The starting design was an antibody Fv that sat across a loop and the neighbouring helices of a protein kinase domain-containing protein from Strongyloidea.

Target sequence: MKLPIKWLAPETITTFTFSLKTDVFSFGVMVYEIFADGAEPWDGQTNAEVKVAVTEGKCLTFPKCTPEKLRKFFIQRVFAKNPALRATMAEVRLHSA

Starting design: VH: EVQLQESGAELMKPGASVKISCKATGYTDTVYDIEWIKQRPGHSLEWIGEIWVGVPHIYYNEKVKGKVTFTADASSNTAYMQLSSLTSEDSAVYYCARDEDGLAYWGQGTTLTVSS VL: DIELTQSPATLSVTPGDSVSLSCRASQSVDKYLHWYQQKSHESPRLLIKYTSTLESGIPSRFSGSGSGTDFTLSINSVETEDFGVYFCQQHYRNPVTFGGGTKLDIK

Folding the sequences together gives this model.
């Protein structure tokens, strides 16, 4: 079975953890795809490279056309490495309003 | 109000390295980006890339890969750009800027002169 | 990379004239096009964001229009403080790119 590494939260990669918080992370990757006109996340990188980057706390940076408030929210709260600091889906909905 | 203060002008020899700083003041955000822009005399502006302060995220323009290294110190609200293996093509004014739905805040620019 | 082509390269005008500066993108940038002014020995100054929205503190004689690939910066009744170089910038995709600039000179 192939894991969709480029869409996974860091704790899913490292400890096989699945939760509402990992859903928030993966949702953020899907929103990235929308703003990037369907571009593959981490384009040009291997799954091994992405595993290292994500577990070190690096994340996707949204395209410049993304409203700055939303870019900040995603990088700070949606893609947070620590799931305790990561936003809930309710918080994501509130910031998108 | 946001202000960006860059380090002073540099006169360097070919082959050397230089590190330019950009200190941000007037921020309440703990996570933000700093954009770096190059301008050679009589030329347009060239985007070098961005570094996020507060998170480990960097994007380099492909045209400058291998030339430029971004770092940041979140505790001092300072971003750094290091240029290596300097040539005369690196002689330019280097700006840092803040993206707030457009580059609304700019440093005063750092003039780098590379001469033999 | 999205290339931005500005024309003309230089405009020589008398204060009081009205001018239009062109910026053409190699592919659509929708409305994500900004305009900057740069005076000699100064940092660029944001004038217009998102094609047509004036930045706070910018005089109303400046305006922007267009969409997709063709954009225009207009200055009604140029003042002496307006001389300098004007750049367009796409704010759509990395790498961020700028036009080559239009120099507005006194005739």
């Amino acid at each position: 079975m192939k894991l969709p590494i480029k869409w996974l939260a860091p704790e899913t990669i490292t400890t096989f953890t699945f939760s509402l918080k990992t859903d928030v992370f993966s949702f953020g990757v899907m929103v990235y795809e929308i703003f990037a006109d369907g571009a593959e996340p981490w384009d040009g990188q291997t799954n091994a490279e992405v595993k290292v980057a994500v577990t070190e706390g690096k994340c996707l940076t949204f395209p410049k056309c993304t409203p700055e408030k939303l870019r900040k929210f995603f990088i700070q709260r949606v893609f947070a490495k620590n799931p305790a600091l990561r936003a809930t889906m309710a918080e994501v909905r509130l910031h998108s309003a | 109000e946001v202000q960006l203060q860059e380090s002073g002008a540099e006169l360097m020899k070919p082959g050397a390295s230089v590190k330019i700083s950009c200190k941000a003041t007037g921020y309440t955000d703990t996570v933000y980006d700093i954009e770096w822009i190059k301008q050679r005399p009589g030329h347009s502006l060239e985007w070098i890339g961005e570094i996020w302060v507060g998170v480990p995220h960097i994007y380099y323009n492909e045209k400058v890969k291998g030339k430029v290294t971004f770092t940041a110190d979140a505790s001092s609200n300072t971003a750094y750009m290091q240029l290596s293996s300097l040539t005369s093509e690196d002689s330019a004014v280097y700006y840092c800027a803040r993206d707030e739905d457009g580059l609304a805040y700019w440093g005063q620019g750092t003039t780098l002169t590379v001469s033999s | 990379d999205i290339e931005l082509t500005q024309s003309p390269a230089t405009l020589s005008v008398t204060p009081g004239d009205s001018v239009s500066l062109s910026c053409r993108a190699s592919q659509s940038v929708d409305k994500y096009l900004h305009w900057y002014q740069q005076k000699s020995h100064e940092s660029p100054r944001l004038l217009i964001k998102y094609t047509s929205t004036l930045e706070s503190g910018i005089p109303s004689r400046f305006s922007g229009s267009g969409s997709g690939t063709d954009f225009t910066l207009s200055i009604n009744s140029v003042e002496t403080e307006d001389f300098g170089v004007y750049f367009c910038q796409q704010h759509y995709r990395n790498p961020v790119t700028f036009g080559g600039g239009t120099k507005l000179d006194i005739k």

All structures and binding changes described here came from computational prediction, and none was measured in the lab. Binder residues are marked HC (heavy chain) or LC (light chain) and numbered sequentially along each chain; unmarked residues belong to the target.

The acidic HC E35, HC E50 and HC D99 formed salt bridges with K64, and the latter two also reached R71. HC W52, HC V55 and HC H57 gathered around I75 on a target helix, while HC D29 paired with K72. On the other side, LC H91 and LC Y92 made main-chain hydrogen bonds with C65 in the loop, and LC R93 paired with D37.

## Trial 1: CDR-H2

HC P56N + HC H57Y ranked worse than the starting design, which remained the current lead. The proline had only grazed G57 and K58, whereas the histidine had lain against K58, C59 and I75 and hydrogen-bonded to the C59 backbone. The variant could not be placed reliably, leaving no new contacts to interpret.

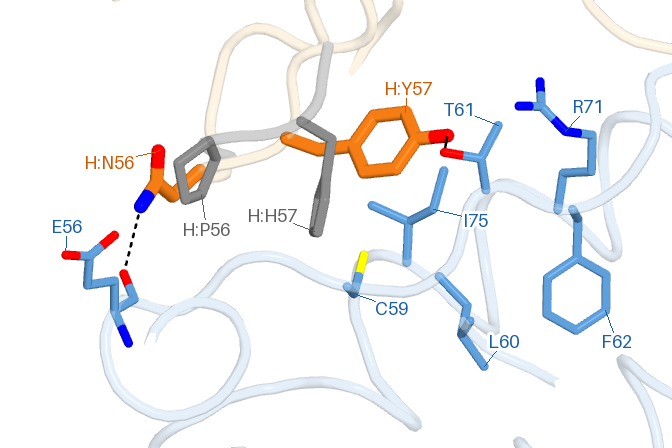
HC H57Y + HC P56N near C59, T61 and I75, with old side chains in gray, new ones in orange and target residues in blue. Here and below, any dashes link polar atoms that lie close in one sampled model; the discussion ignores those that don't recur across predictions.

## Trial 2: CDR-H3 and CDR-L3

With HC D99E + HC D101G + LC H91F, the modelled interface improved, and this became the current lead. The longer HC E99 kept the bridges to K64 and R71, and LC F91 added packing against C65. HC G101 gave up the aspartate's contacts with E68. Removing an acid beside that acidic residue may have helped, but no swap was tested alone.

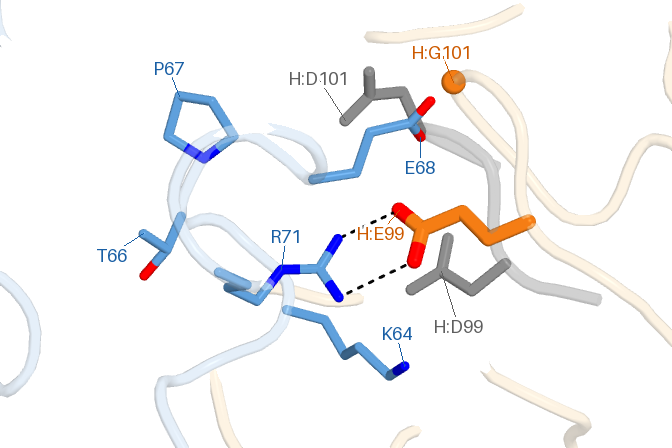
HC D99E + HC D101G beside K64, E68 and R71.

## Trial 3: CDR-H1 and CDR-L1

Predicted affinity decreased with HC D29G + LC Y32L. Glycine erased the salt bridge from HC D29 to K72, while leucine still rested on C65, as the tyrosine had. The lost charge pair was a plausible cause, though losing the aromatic ring may also have mattered.

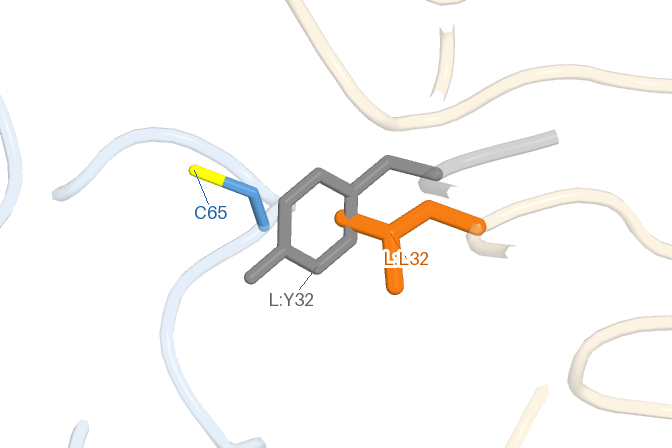
LC Y32L next to C65.

## Trial 4: CDR-H3 and CDR-L3

HC G101L + LC N94T + LC V96I was a far poorer predicted binder. In the current lead, HC G101 had no lasting contact, LC N94 brushed T61, F62 and K64, and LC V96 lay against K64. Added bulk may have crowded the interface, but the variant had no dependable placement to confirm this.

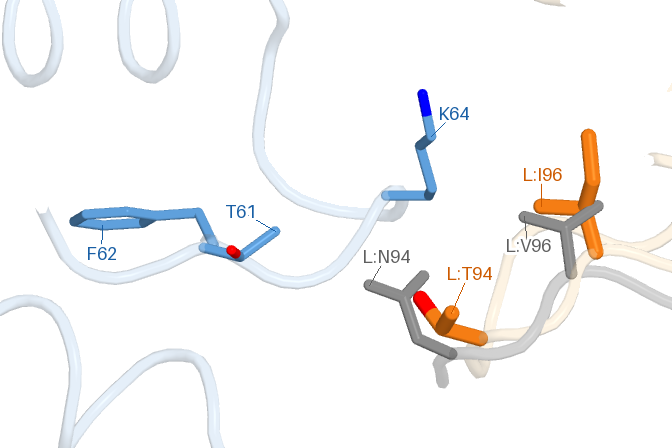
LC N94T + LC V96I with T61, F62 and K64.

## Trial 5: Light-chain aromatics

The modelled interface deteriorated with LC Y50L + LC F91Y + LC Y92F. Neither residue at LC 50 touched the target consistently. LC Y91 kept its main-chain bond to C65 but stopped packing against it, and LC F92 lacked the hydroxyl that had bonded to D37. This trial alone could not separate those losses.

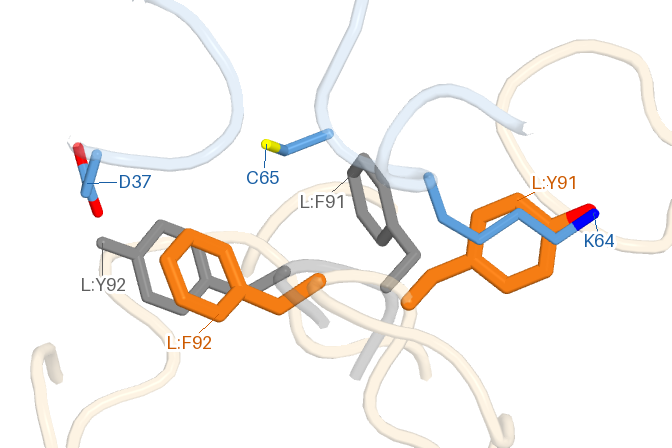
LC Y92F + LC F91Y alongside D37, K64 and C65.

## Trial 6: CDR-H3 and CDR-L3

HC E99Q + LC N94H ranked far worse. Neutral glutamine replaced the salt bridges to K64 and R71 with a hydrogen bond to R71, while the histidine settled against P63 and K64, where asparagine had made little contact. The basic pair probably needed the negative charge, although the histidine could have shared the blame.

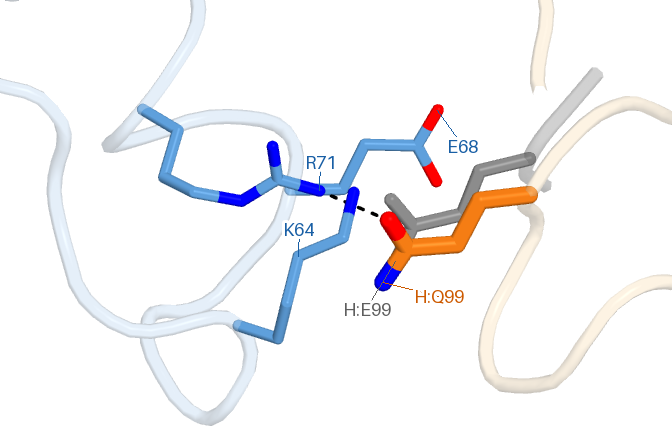
HC E99Q among K64, E68 and R71.

## Trial 7: CDR-H2 and CDR-H3

HC E50W + HC V55I + HC E99D decreased predicted affinity. Tryptophan traded a salt bridge with K64 for packing against T61. Isoleucine extended the valine's contact with I75 to Q76, and aspartate preserved the bridges to K64 and R71. The added nonpolar contact seemingly did not repay the lost charge pair, and HC H57 also lost its hydrogen bond to T61.

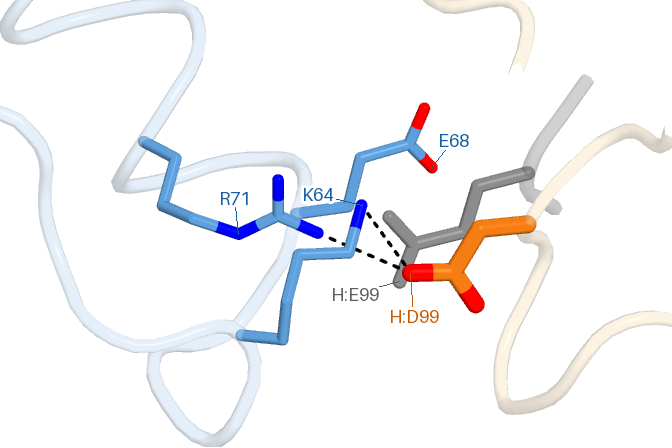
HC E99D with K64, E68 and R71.

## Trial 8: CDR-H2 and CDR-H3

With HC H57W + HC E100R, the modelled interface deteriorated sharply. HC H57 had fitted against C59, T61 and I75 and hydrogen-bonded to T61, whereas HC E100 had scarcely reached E68. Tryptophan may have been too large for the histidine's niche, but no trustworthy arrangement of the complex emerged to show the cause.

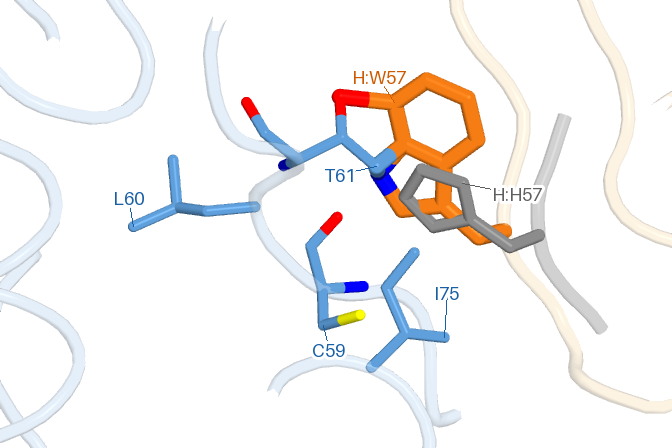
HC H57W by C59, L60, T61 and I75.

## Trial 9: CDR-L3

LC Y92F alone left predicted affinity about the same and was not kept. The ring still lay against C65, but the hydrogen bond to D37 disappeared. That bond apparently contributed little, so the decline in trial 5 more likely arose from the other swaps or their combination.

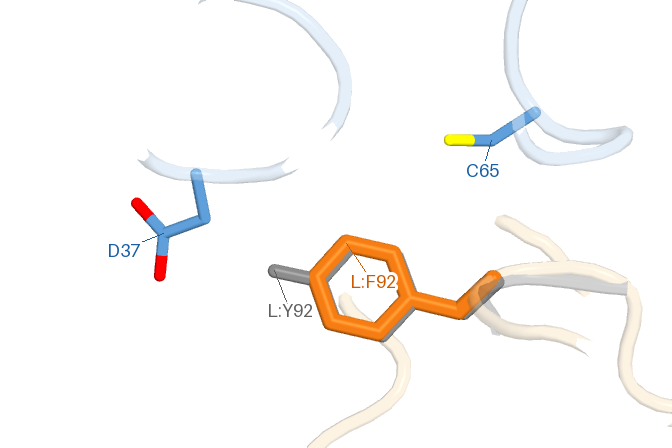
LC Y92F near D37 and C65.

## Trial 10: CDR-L3

LC Y92R was a better predicted binder and became the current lead. Arginine kept the packing against C65 and exchanged the tyrosine's hydrogen bond to D37 for one to the F35 backbone. Its long side chain offers both a nonpolar stem and a hydrogen-bonding tip, and its positive charge probably suited the neighbourhood of D37.

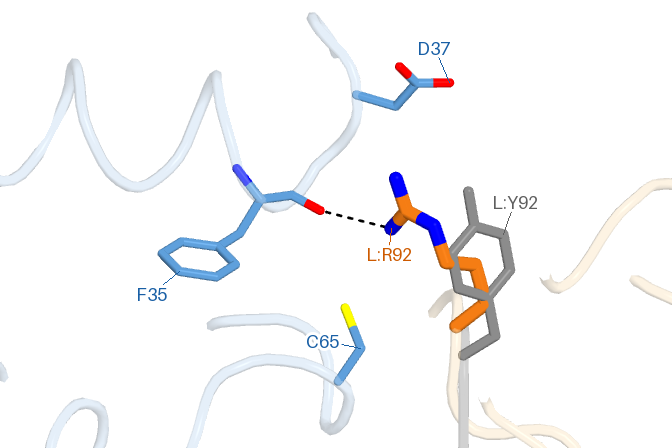
LC Y92R with F35, D37 and C65.

## Trial 11: CDR-H1 and CDR-H2

Predicted affinity increased with HC E35L + HC V55F, and both swaps entered the current lead. Leucine replaced a salt bridge to K64 with packing against that lysine, which still had HC E50 and HC E99 as partners. Phenylalanine covered Q76 as well as I75, where valine had reached only I75. A snugger wall around the lysine, broader coverage of the helix, or both could explain the gain.

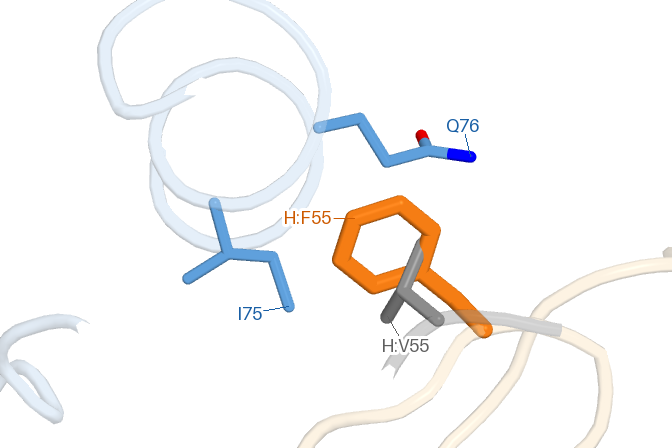
HC V55F beside I75 and Q76.

## Trial 12: CDR-L1 and CDR-L3

LC Y32F + LC R92L ranked worse. Both positions still touched C65. Leucine, however, could supply neither the hydrogen bond to the F35 backbone nor the salt bridge to D37 that arginine made in the current lead. Those polar losses seemed a likelier cause than the missing hydroxyl at LC 32.

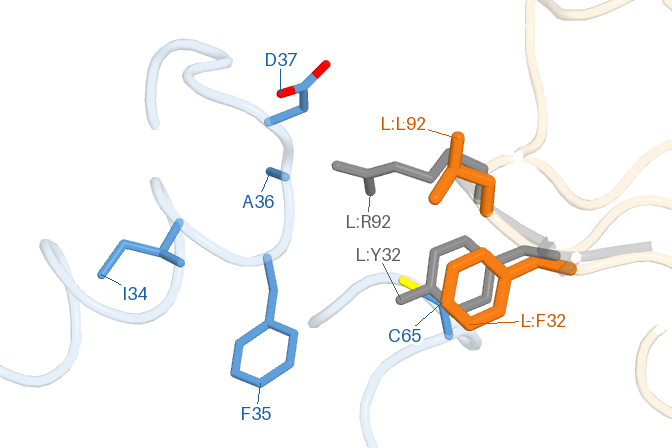
LC R92L + LC Y32F near F35, D37 and C65.

## Trial 13: CDR-H2 and CDR-L3

HC W52Y + HC H57N + LC R93G greatly decreased predicted affinity. Tyrosine stayed on I75 and bonded to R71 but lost the tryptophan's packing against K72. Asparagine bonded to the C59 backbone instead of T61, and glycine removed a salt bridge to D37. LC N94 also lost its hydrogen bonds to the target loop, so the damage could have come from either chain.

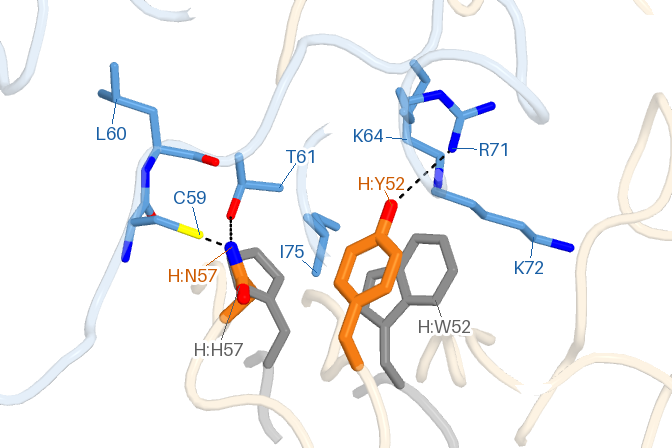
HC H57N + HC W52Y with C59, T61, R71, K72 and I75.

## Trial 14: CDR-H2

On its own, HC H57N gave a far poorer predicted binder. The histidine's packing and its hydrogen bond to T61 gave way to glancing contacts with C59, L60, T61 and I75. Asparagine can mimic some of histidine's hydrogen bonding, but it apparently could not fill the space between loop and helix. This swap alone could account for much of the decline in trial 13.

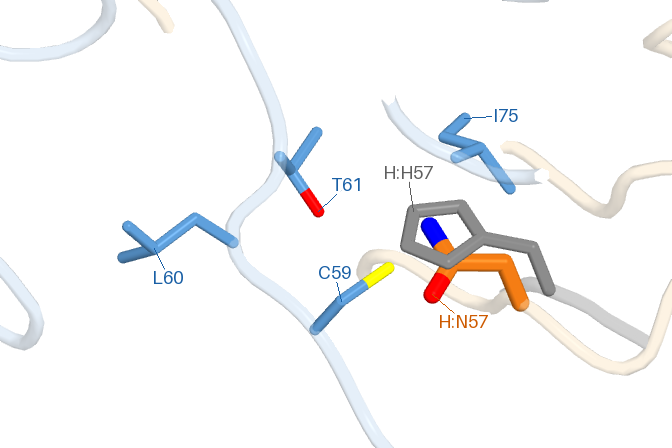
HC H57N beside C59, L60, T61 and I75.

## Trial 15: CDR-H2

HC F55V + HC H57N ranked worse than the current lead. The binder shifted on the target: valine lay against C59 instead of I75 and Q76, and asparagine met K58 and C59 while losing T61. HC D29 and HC V31 gained hydrogen bonds to Q76. This resettling may explain why the decline was smaller than with HC H57N alone.

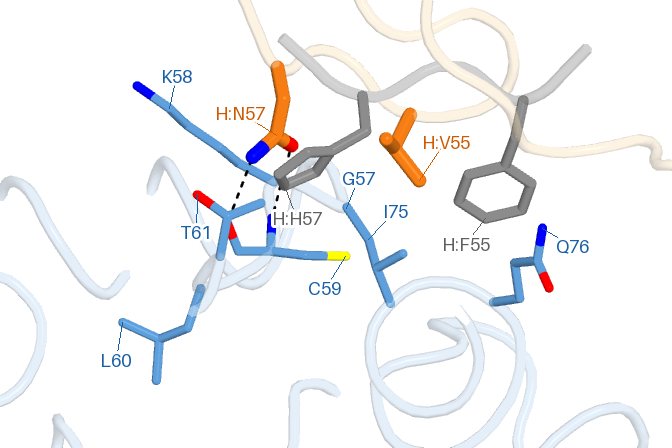
HC H57N + HC F55V near K58, C59, T61, I75 and Q76.

## Trial 16: The heavy-chain loops

The modelled interface deteriorated greatly with HC V31F + HC H57N + HC E99D. Phenylalanine kept the contacts with K72 and added Q76. Asparagine held C59 but lost T61 and I75, and the shorter aspartate bridged to K64 but no longer to R71. Since HC H57N was so costly alone, the effects of the other swaps remained unclear.

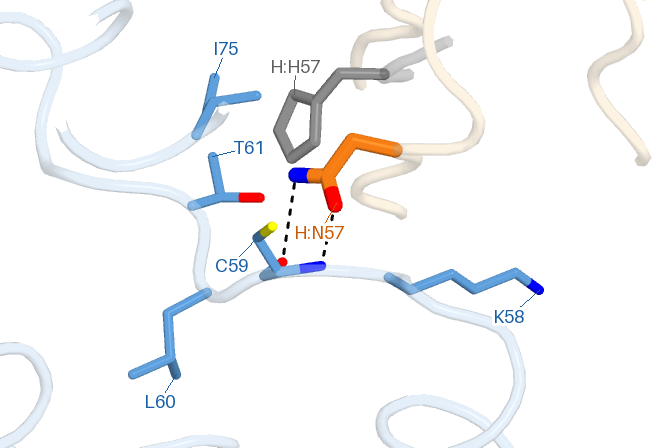
HC H57N with K58, C59, T61 and I75.

## What the target wants

The best design was the one from trial 11, carrying HC E35L + HC V55F + HC D99E + HC D101G + LC H91F + LC Y92R. It ranked far better than the start, and its interface was predicted with moderate confidence.

Final design: VH: EVQLQESGAELMKPGASVKISCKATGYTDTVYDILWIKQRPGHSLEWIGEIWVGFPHIYYNEKVKGKVTFTADASSNTAYMQLSSLTSEDSAVYYCAREEGGLAYWGQGTTLTVSS VL: DIELTQSPATLSVTPGDSVSLSCRASQSVDKYLHWYQQKSHESPRLLIKYTSTLESGIPSRFSGSGSGTDFTLSINSVETEDFGVYFCQQFRRNPVTFGGGTKLDIK

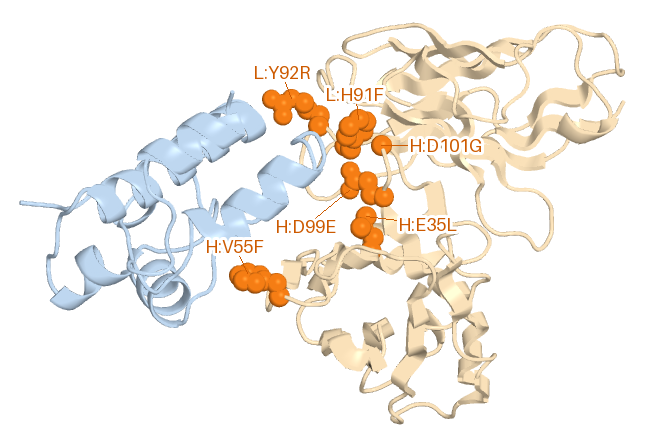
The whole final complex, with the target in pale blue, the binder in pale orange and side chains that differ from the start as orange spheres.

The predictions favored a binder that surrounded K64 with both charge and nonpolar surface. HC D33, HC E50 and HC E99 supplied the acids, with HC D33 and HC E99 also bridging to R71, while HC L35, HC W47, LC F91 and LC V96 formed the walls. Not every acid was needed, since HC E35 was replaced in an improved design.

Along the helix, they favored aromatic side chains: HC W52 over K72 and I75, and HC F55 over I75 and Q76. The clearest preference was for histidine at HC 57, linking C59 and T61 to I75. Every variant that replaced it ranked worse, though only asparagine was tested alone. Near D37, the predictions favored arginine at LC 92, the only gain traced to a single swap, alongside LC R93.

The changes to avoid were replacing HC H57 and, on the weaker evidence of combined swaps, removing the charge at HC 29, HC 50, HC 99, LC 92 or LC 93, or adding bulk at HC 101, LC 94 and LC 96.